Client: Which surface does this nanobody cover on its target, a ketosteroid isomerase-like protein from Micrococcales?

Target sequence: MSADLTATTLRYYAMVDAGDVDGVIDWFAPEATYWRPGYPPMVGREALREFYGGERVIEYGAHTVEDLLVDGDRVAVRGRFEGELKDGSTARLGFADFLRYDGDGRVVERRSYFDTPAV

Starting nanobody: QVQLQESGGGLVQAGGSLRLSCAASGNISSFDFIGWYRQAPGKEREFVAGIVPKITAYADSVKGRFTISRDNAKNTVYLQMNSLKPEDTAVYYCAAINPFLTPRYWGQGTQVTVSS

Here is the predicted structure of the unmutated complex.
């Protein structure tokens, strides 16, 4: 692919940590689907904006990328997250993301997994 | 328009260290990603390390040995390479990428040669 998927993927985590909702939404393709534990599939930018703009339970935090693998239009990420939830409690967990990109470097499919059930 | 210039390459014995610099000029504030790539003779160019604000990533072959960092005041990105091995021998390139665009700006490269 012409897009640098490593750069694009790191940019996503930086934007979400910075609270840049507009940038995060623009990272997804218009009809992207995001499967996140604890939520029904979020389809399209409208659903994603509702999630990132209000429904996401994380108030502040930082991602650490531990592994990032690129194969064609797919990227797999493993990492850790540390932060504070909107209810004031602390979150510390491992995560994995499996991403598929379109030809414009936007995510069309995202699946997240956590190492802690029920988060 | 952005111009990138690598420096710091050279010849070093296995186990040694080098620090590469990527100095950026022009409208660098529009680029949030800087990465290091390398190409050994007869091989494809491969990713080494990348940095965006507060997040870094590394190729498996260099984890624990290389550290990427960024000095925004100097518009410079560094690659500290420790515990160098002969297989690290390559021309090292830095690249900068504008958000939401695919064009990548490349430096000219700097040769790193690790002798046994």

Consultant: It lies across the target's N-terminal helix, from Ala3 to Ala14, and reaches a strand carrying Val65, Glu66 and Asp67. Numbering is sequential along each chain, with no antibody scheme. All structures and binding effects here are computed estimates, untested by experiment. Each mutant is compared with the baseline, the best design so far.

Client: Binder Ile55, in CDR2, rests against target Tyr13, Ala14 and Val65. Which way does Ile55Thr shift affinity?

Consultant: Steeply downward, by prediction, and the mutant has no reliable placement on the target. Threonine is shorter and more polar, so it probably covers this hydrophobic patch poorly.

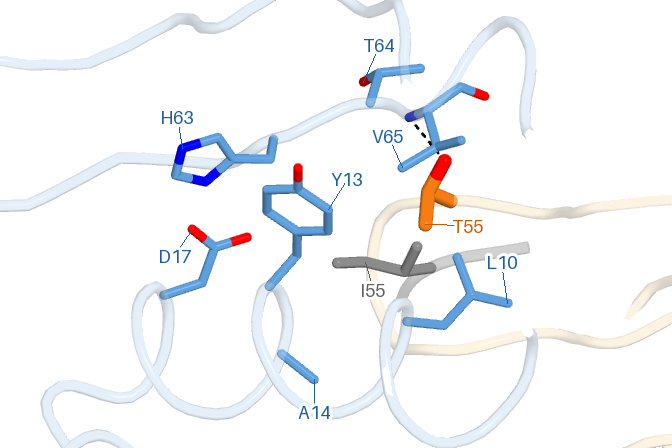
Ile55Thr near target Tyr13, Ala14 and Val65, with the old side chain gray, the new one orange and target residues blue. The close-ups each come from a single predicted structure, whose polar contacts are dashed; only those that persist from model to model count as bonds in the text.

Client: Binder Lys54, also in CDR2, has no lasting contact. How should Lys54Ser rank?

Consultant: Below the baseline in predicted binding, with an uncertain pose. The contacts don't explain it, though lysine might offer some attraction to target Asp17 nearby.

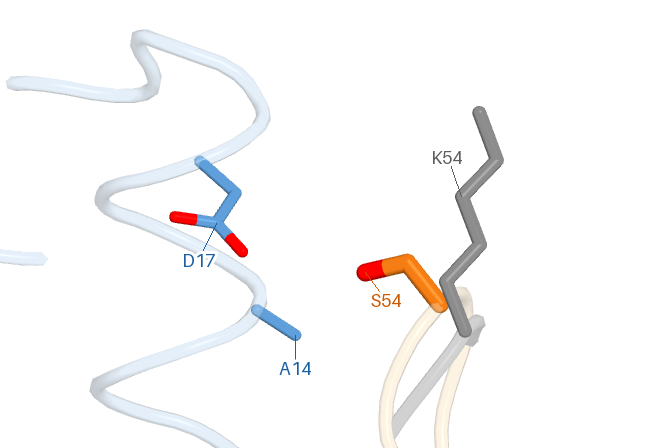
Lys54Ser with target Ala14 and Asp17.

Client: Binder Asp32, in CDR1, lies against target Arg11 and forms a salt bridge with it. Does Asp32Val hold on any differently?

Consultant: Yes, it is expected to lose much of its hold, and its docking becomes doubtful. Valine cannot pair with arginine's positive charge, which is the likely cost.

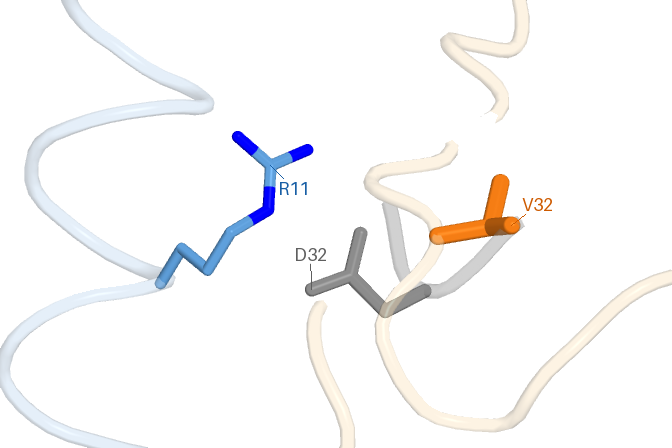
Asp32Val, laid onto the earlier design's pose, with target Arg11.

Client: What direction does affinity take if Asp32Phe puts an aromatic ring in place of that bridging aspartate?

Consultant: Predicted affinity falls sharply, again without a dependable pose. Rings can stack on arginine, but both hydrophobic replacements fare badly, suggesting that the charge matters in this baseline.

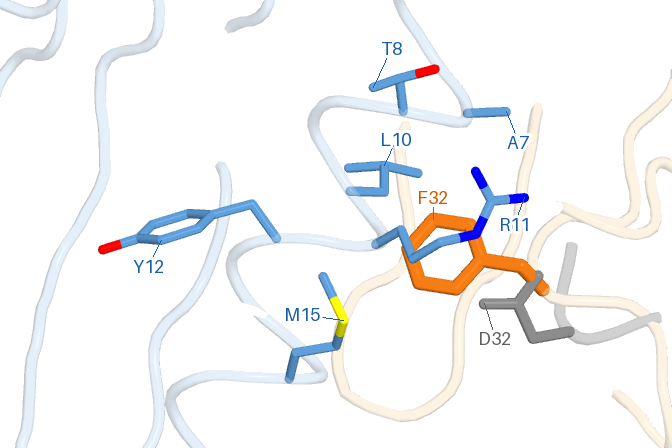
Asp32Phe, laid onto the earlier design's pose, with target Arg11 and neighbors including Ala7 and Leu10.

Client: Binder Thr56, in CDR2, only grazes target Val65. Where does Thr56Leu rank?

Consultant: Far below the baseline in modelled binding, with no convincing pose. So faint a contact can't explain that; perhaps threonine supports the loop shape that presents binder Ile55.

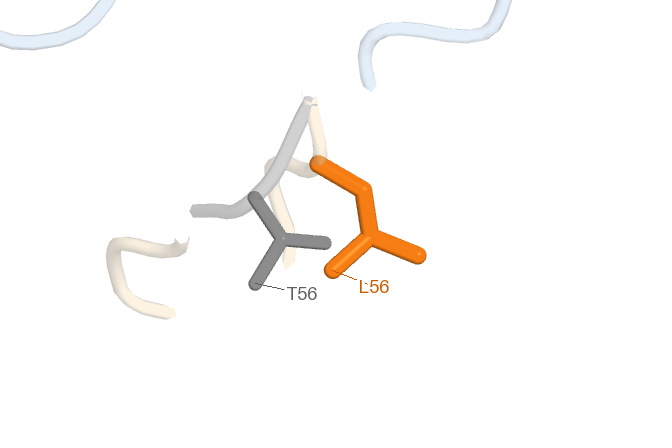
Thr56Leu, with no target residue close enough to be drawn.

Client: In CDR3, binder Phe100 has no steady partner and Thr102 leans on target Ala3. Does Phe100Tyr with Thr102Arg change the grip?

Consultant: Yes, the predicted grip weakens, and the binding geometry is unresolved. The pair adds a hydroxyl and a long cation, but this comparison can't separate their effects.

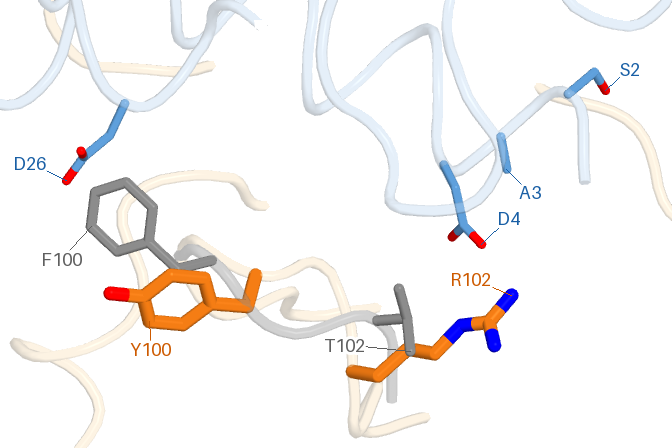
Phe100Tyr and Thr102Arg with target Ser2, Ala3, Asp4 and Asp26.

Client: Binder Arg104, in CDR3, lies against target Asp4 and makes a salt bridge to it. Which way does Arg104Asn move affinity?

Consultant: Neither way; predicted affinity is about unchanged. Asparagine finds no regular partner, and binder Ile55 loses contact with target Ala14. The bridge seems dispensable, perhaps because water competes for such charges. The baseline keeps arginine.

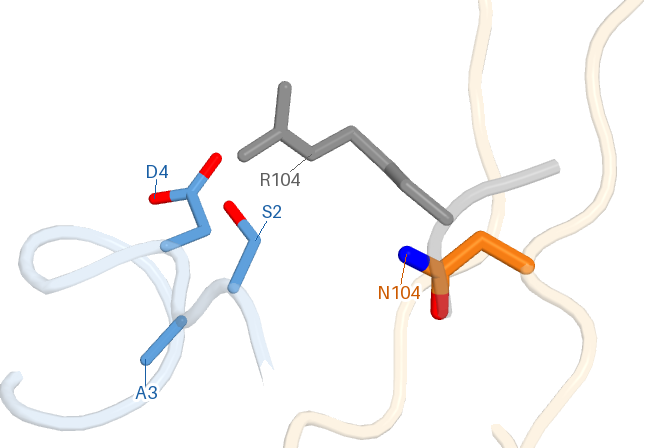
Arg104Asn with target Ser2, Ala3 and Asp4.

Client: Binder Ile51, in CDR2, makes no consistent contact. How does Ile51Val rank?

Consultant: Level with the baseline in computed binding, so it isn't adopted. Valine also stays clear of the target, which probably makes the trim harmless. Binder Lys63 comes near the like charge of target Arg78, without evident cost.

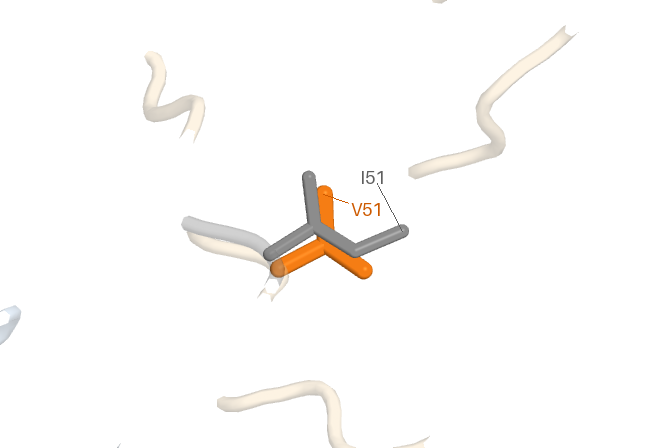
Ile51Val, with no target residue near enough to show.

Client: Binder Ile97, in CDR3, sits against target Asp4. Does the isomeric replacement Ile97Leu hold differently?

Consultant: Yes, it is modelled to lose hold, and no clear pose emerges. Leucine branches farther from the backbone, so shape may count for more than hydrophobicity here.

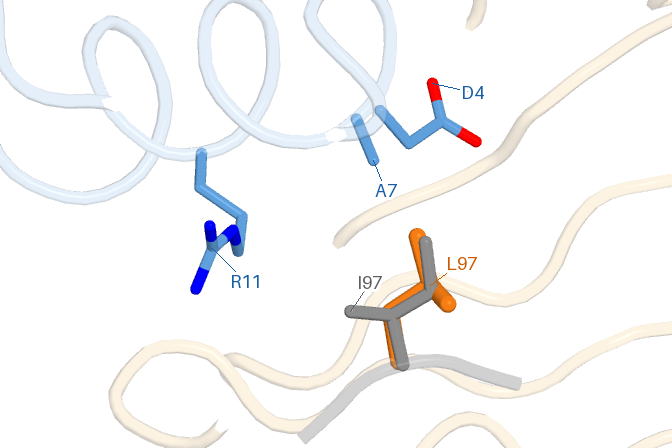
Ile97Leu with target Asp4, Ala7 and Arg11.

Client: And the direction for Ile97Asn, which makes that neighbor of target Asp4 polar?

Consultant: Downward; expected affinity drops, and the placement is unreliable. Asparagine could donate a hydrogen bond to aspartate, but like leucine it lacks a branch at the beta carbon, which this position may need.

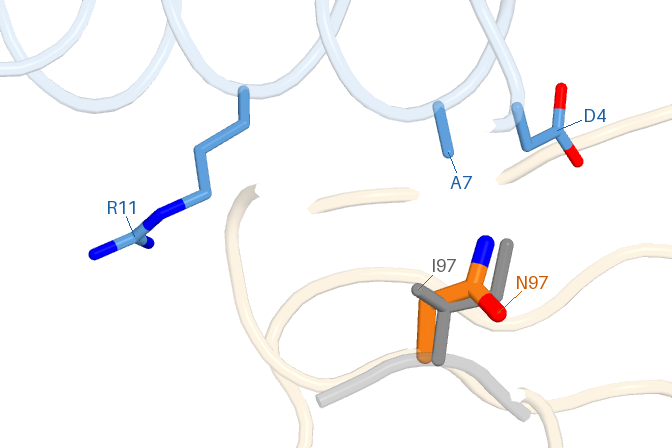
Ile97Asn beside target Asp4, Ala7 and Arg11.

Client: Binder Phe31, in CDR1, has no stable contact, while Ile97 meets target Asp4. How does Phe31Lys with Ile97Val rank?

Consultant: Above the baseline in predicted binding, so both carry forward. Binder Val97 now rests on target Ala7 and makes a backbone hydrogen bond to target Arg11. Binder Lys31 just brushes that arginine, and binder Asp32 stops packing against it. A smaller beta-branched residue may seat the loop better, but neither replacement can take sole credit.

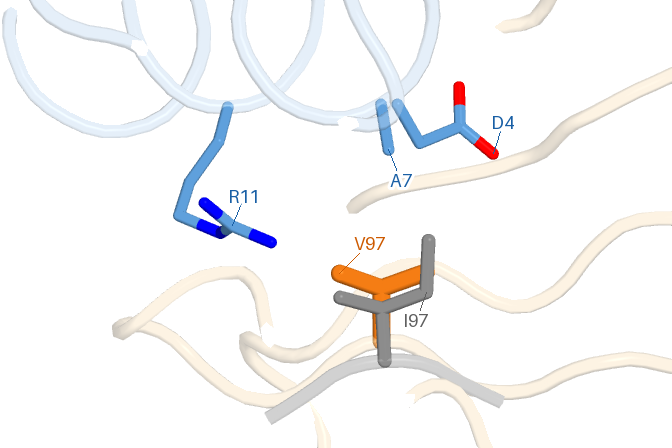
Ile97Val with target Asp4, Ala7 and Arg11.

Client: Binder Val52, in CDR2, covers target Leu10 and Ala14, and Val97 has those contacts with target Ala7 and Arg11. Does Val52Ile with Val97Ile alter the hold?

Consultant: Yes, the computed hold is far weaker, with no trustworthy pose. Each replacement adds a carbon against the helix, so crowding is plausible at either site or both.

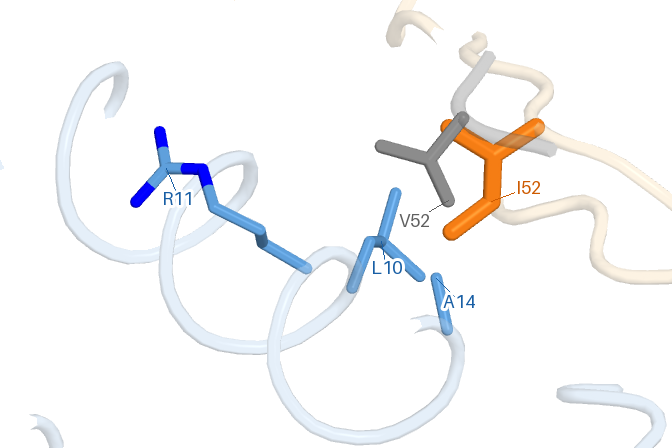
Val52Ile with target Leu10, Arg11 and Ala14.

Client: In this baseline, binder Thr102 has no persistent contact. Which way does Thr102Arg alone shift affinity?

Consultant: Strongly downward in the prediction, and the pose is uncertain. Arginine is unfavorable here without Phe100Tyr, so it may have contributed to that earlier loss. Contacts offer no explanation, though its bulk or charge could disturb CDR3.

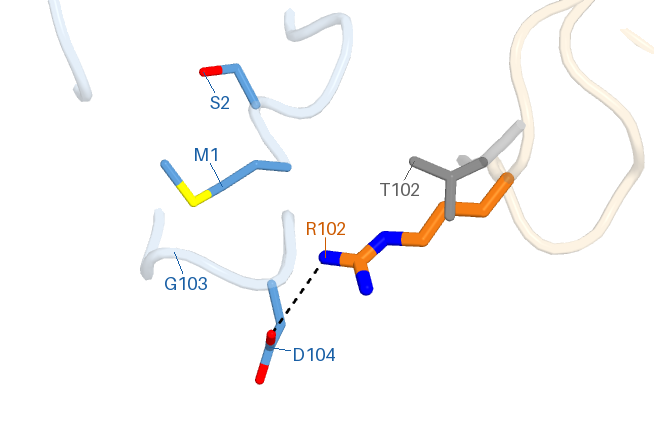
Thr102Arg with target Met1, Ser2, Gly103 and Asp104.

Client: Binder Pro53, in CDR2, lightly touches target Ala14. Where should Pro53Asp rank?

Consultant: Above the baseline for modelled binding, and it carries forward. Aspartate touches target Ala14 just as lightly, but binder Ile55 trades target Val65 for Leu10. Removing proline's backbone constraint may let the loop settle onto the helix.

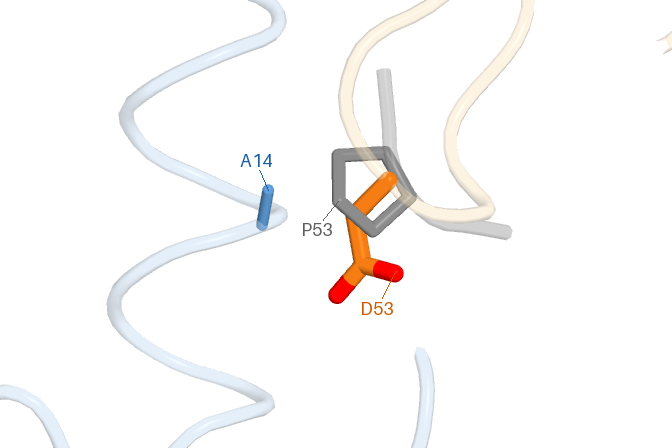
Pro53Asp with target Ala14.

Client: Binder Val52 now contacts target Leu10, Arg11 and Ala14, and Pro99 in CDR3 lies against that same arginine. Does Val52Ile with Pro99Glu hold any differently?

Consultant: Yes, it is predicted to hold less well. Both positions keep their partners, and binder Val97 gains contact with target Asp4, but glutamate forms no salt bridge to target Arg11. Extra bulk or lost proline rigidity could be responsible; the contacts don't decide it.

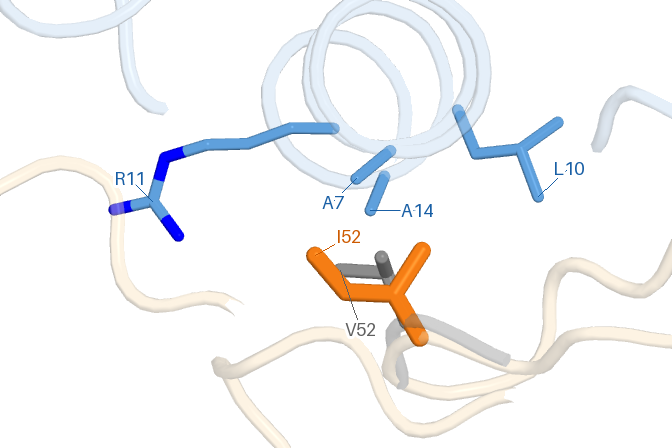
Val52Ile with target Ala7, Leu10, Arg11 and Ala14.

Client: Binder Leu101, in CDR3, has no regular partner. What direction does Leu101Glu give?

Consultant: Neither; affinity is expected to stay about the same, and leucine remains. Glutamate makes no steady contact either, so it probably faces water. Binder Arg104 stops packing against target Asp4, with little apparent consequence.

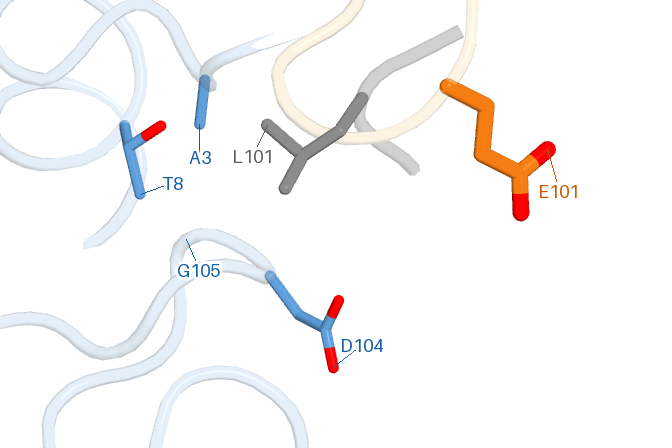
Leu101Glu with target Ala3, Thr8, Asp104 and Gly105.

Client: Binder Asn98, in CDR3, also lacks a steady contact. How should Asn98Leu rank?

Consultant: Above the baseline in predicted binding, so it is kept. Leucine only skims target Arg11, but binder Val97's backbone hydrogen bond to that arginine, which has lapsed in the baseline, returns. Binder Arg104 loses its packing against target Asp4. The benefit is probably indirect, through the loop's positioning.

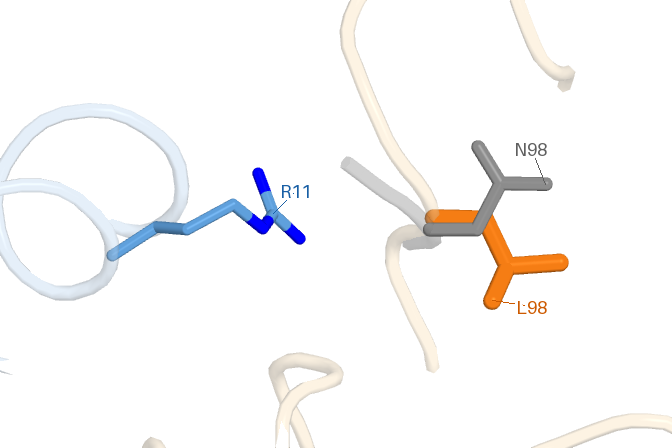
Asn98Leu with target Arg11.

Client: Does Val52Ala change the hold, shrinking the binder side chain that spans target Leu10, Arg11 and Ala14?

Consultant: Yes, the modelled hold weakens. Alanine reaches only target Leu10, and binder Val97 loses its hydrogen bond. Binder Lys31 gains a backbone hydrogen bond and Asp32 a salt bridge, both to target Arg11, while binder Ile55 regains target Val65. Those gains apparently don't make up for the lost fit against the helix.

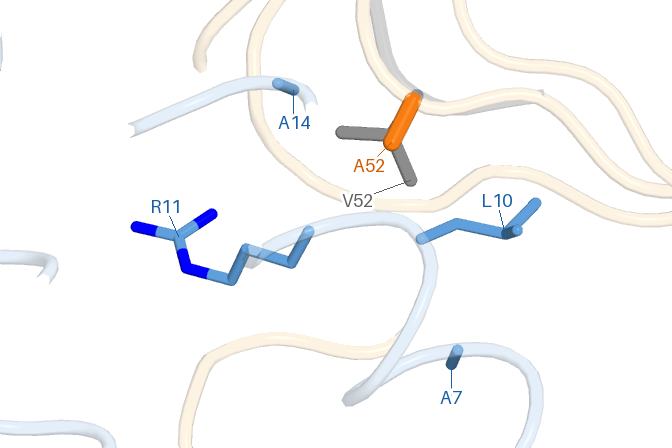
Val52Ala with target Ala7, Leu10, Arg11 and Ala14.

Client: Which design comes out best overall?

Consultant: The one carrying Phe31Lys, Pro53Asp, Ile97Val and Asn98Leu. Its predicted binding is far better than the starting nanobody's, and its interface is modelled with confidence.

Final sequence: QVQLQESGGGLVQAGGSLRLSCAASGNISSKDFIGWYRQAPGKEREFVAGIVDKITAYADSVKGRFTISRDNAKNTVYLQMNSLKPEDTAVYYCAAVLPFLTPRYWGQGTQVTVSS

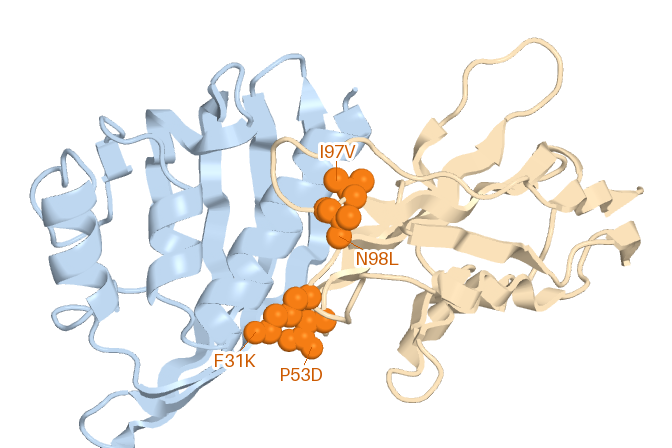
The whole final complex, with the target pale blue, the binder pale orange and side chains that differ from the start as orange spheres.

Client: So what does this target want from a binder?

Consultant: The predictions favor close hydrophobic coverage of its N-terminal helix. Binder Phe33, Val52, Ile55 and Ala57 gather around target Leu10, with Ile55 extending to target Tyr13, Ala14 and His63. Position 55 appears to need a substantial nonpolar side chain. Valine suits position 52, where alanine does worse, as do both paired mutants containing isoleucine. At binder position 97, the favored design has a compact beta-branched residue on target Ala7, with its backbone bonded to target Arg11. Aspartate at binder position 53 and leucine at 98 seem to help by positioning their loops.

Around that core, binder Phe47 meets target Thr6, and binder Phe100 now lies on target Asp26 and Arg106. Binder Lys63 bonds to the backbone of target Glu66 and pairs with target Asp67, which also has the like charge of binder Asp60 nearby. None of these is probed by a single replacement. Binder Arg104 still bridges to target Asp4, though that looked optional in the starting design.

The predictions argue against hydrophobic replacements for binder Asp32, at least in the starting design, since its salt bridge is no longer a steady part of the final interface. They also disfavor leucine or asparagine at binder position 97, serine at 54, leucine at 56 and arginine at 102. Those last positions hardly touch the target, so a lack of contacts does not make a residue free to change.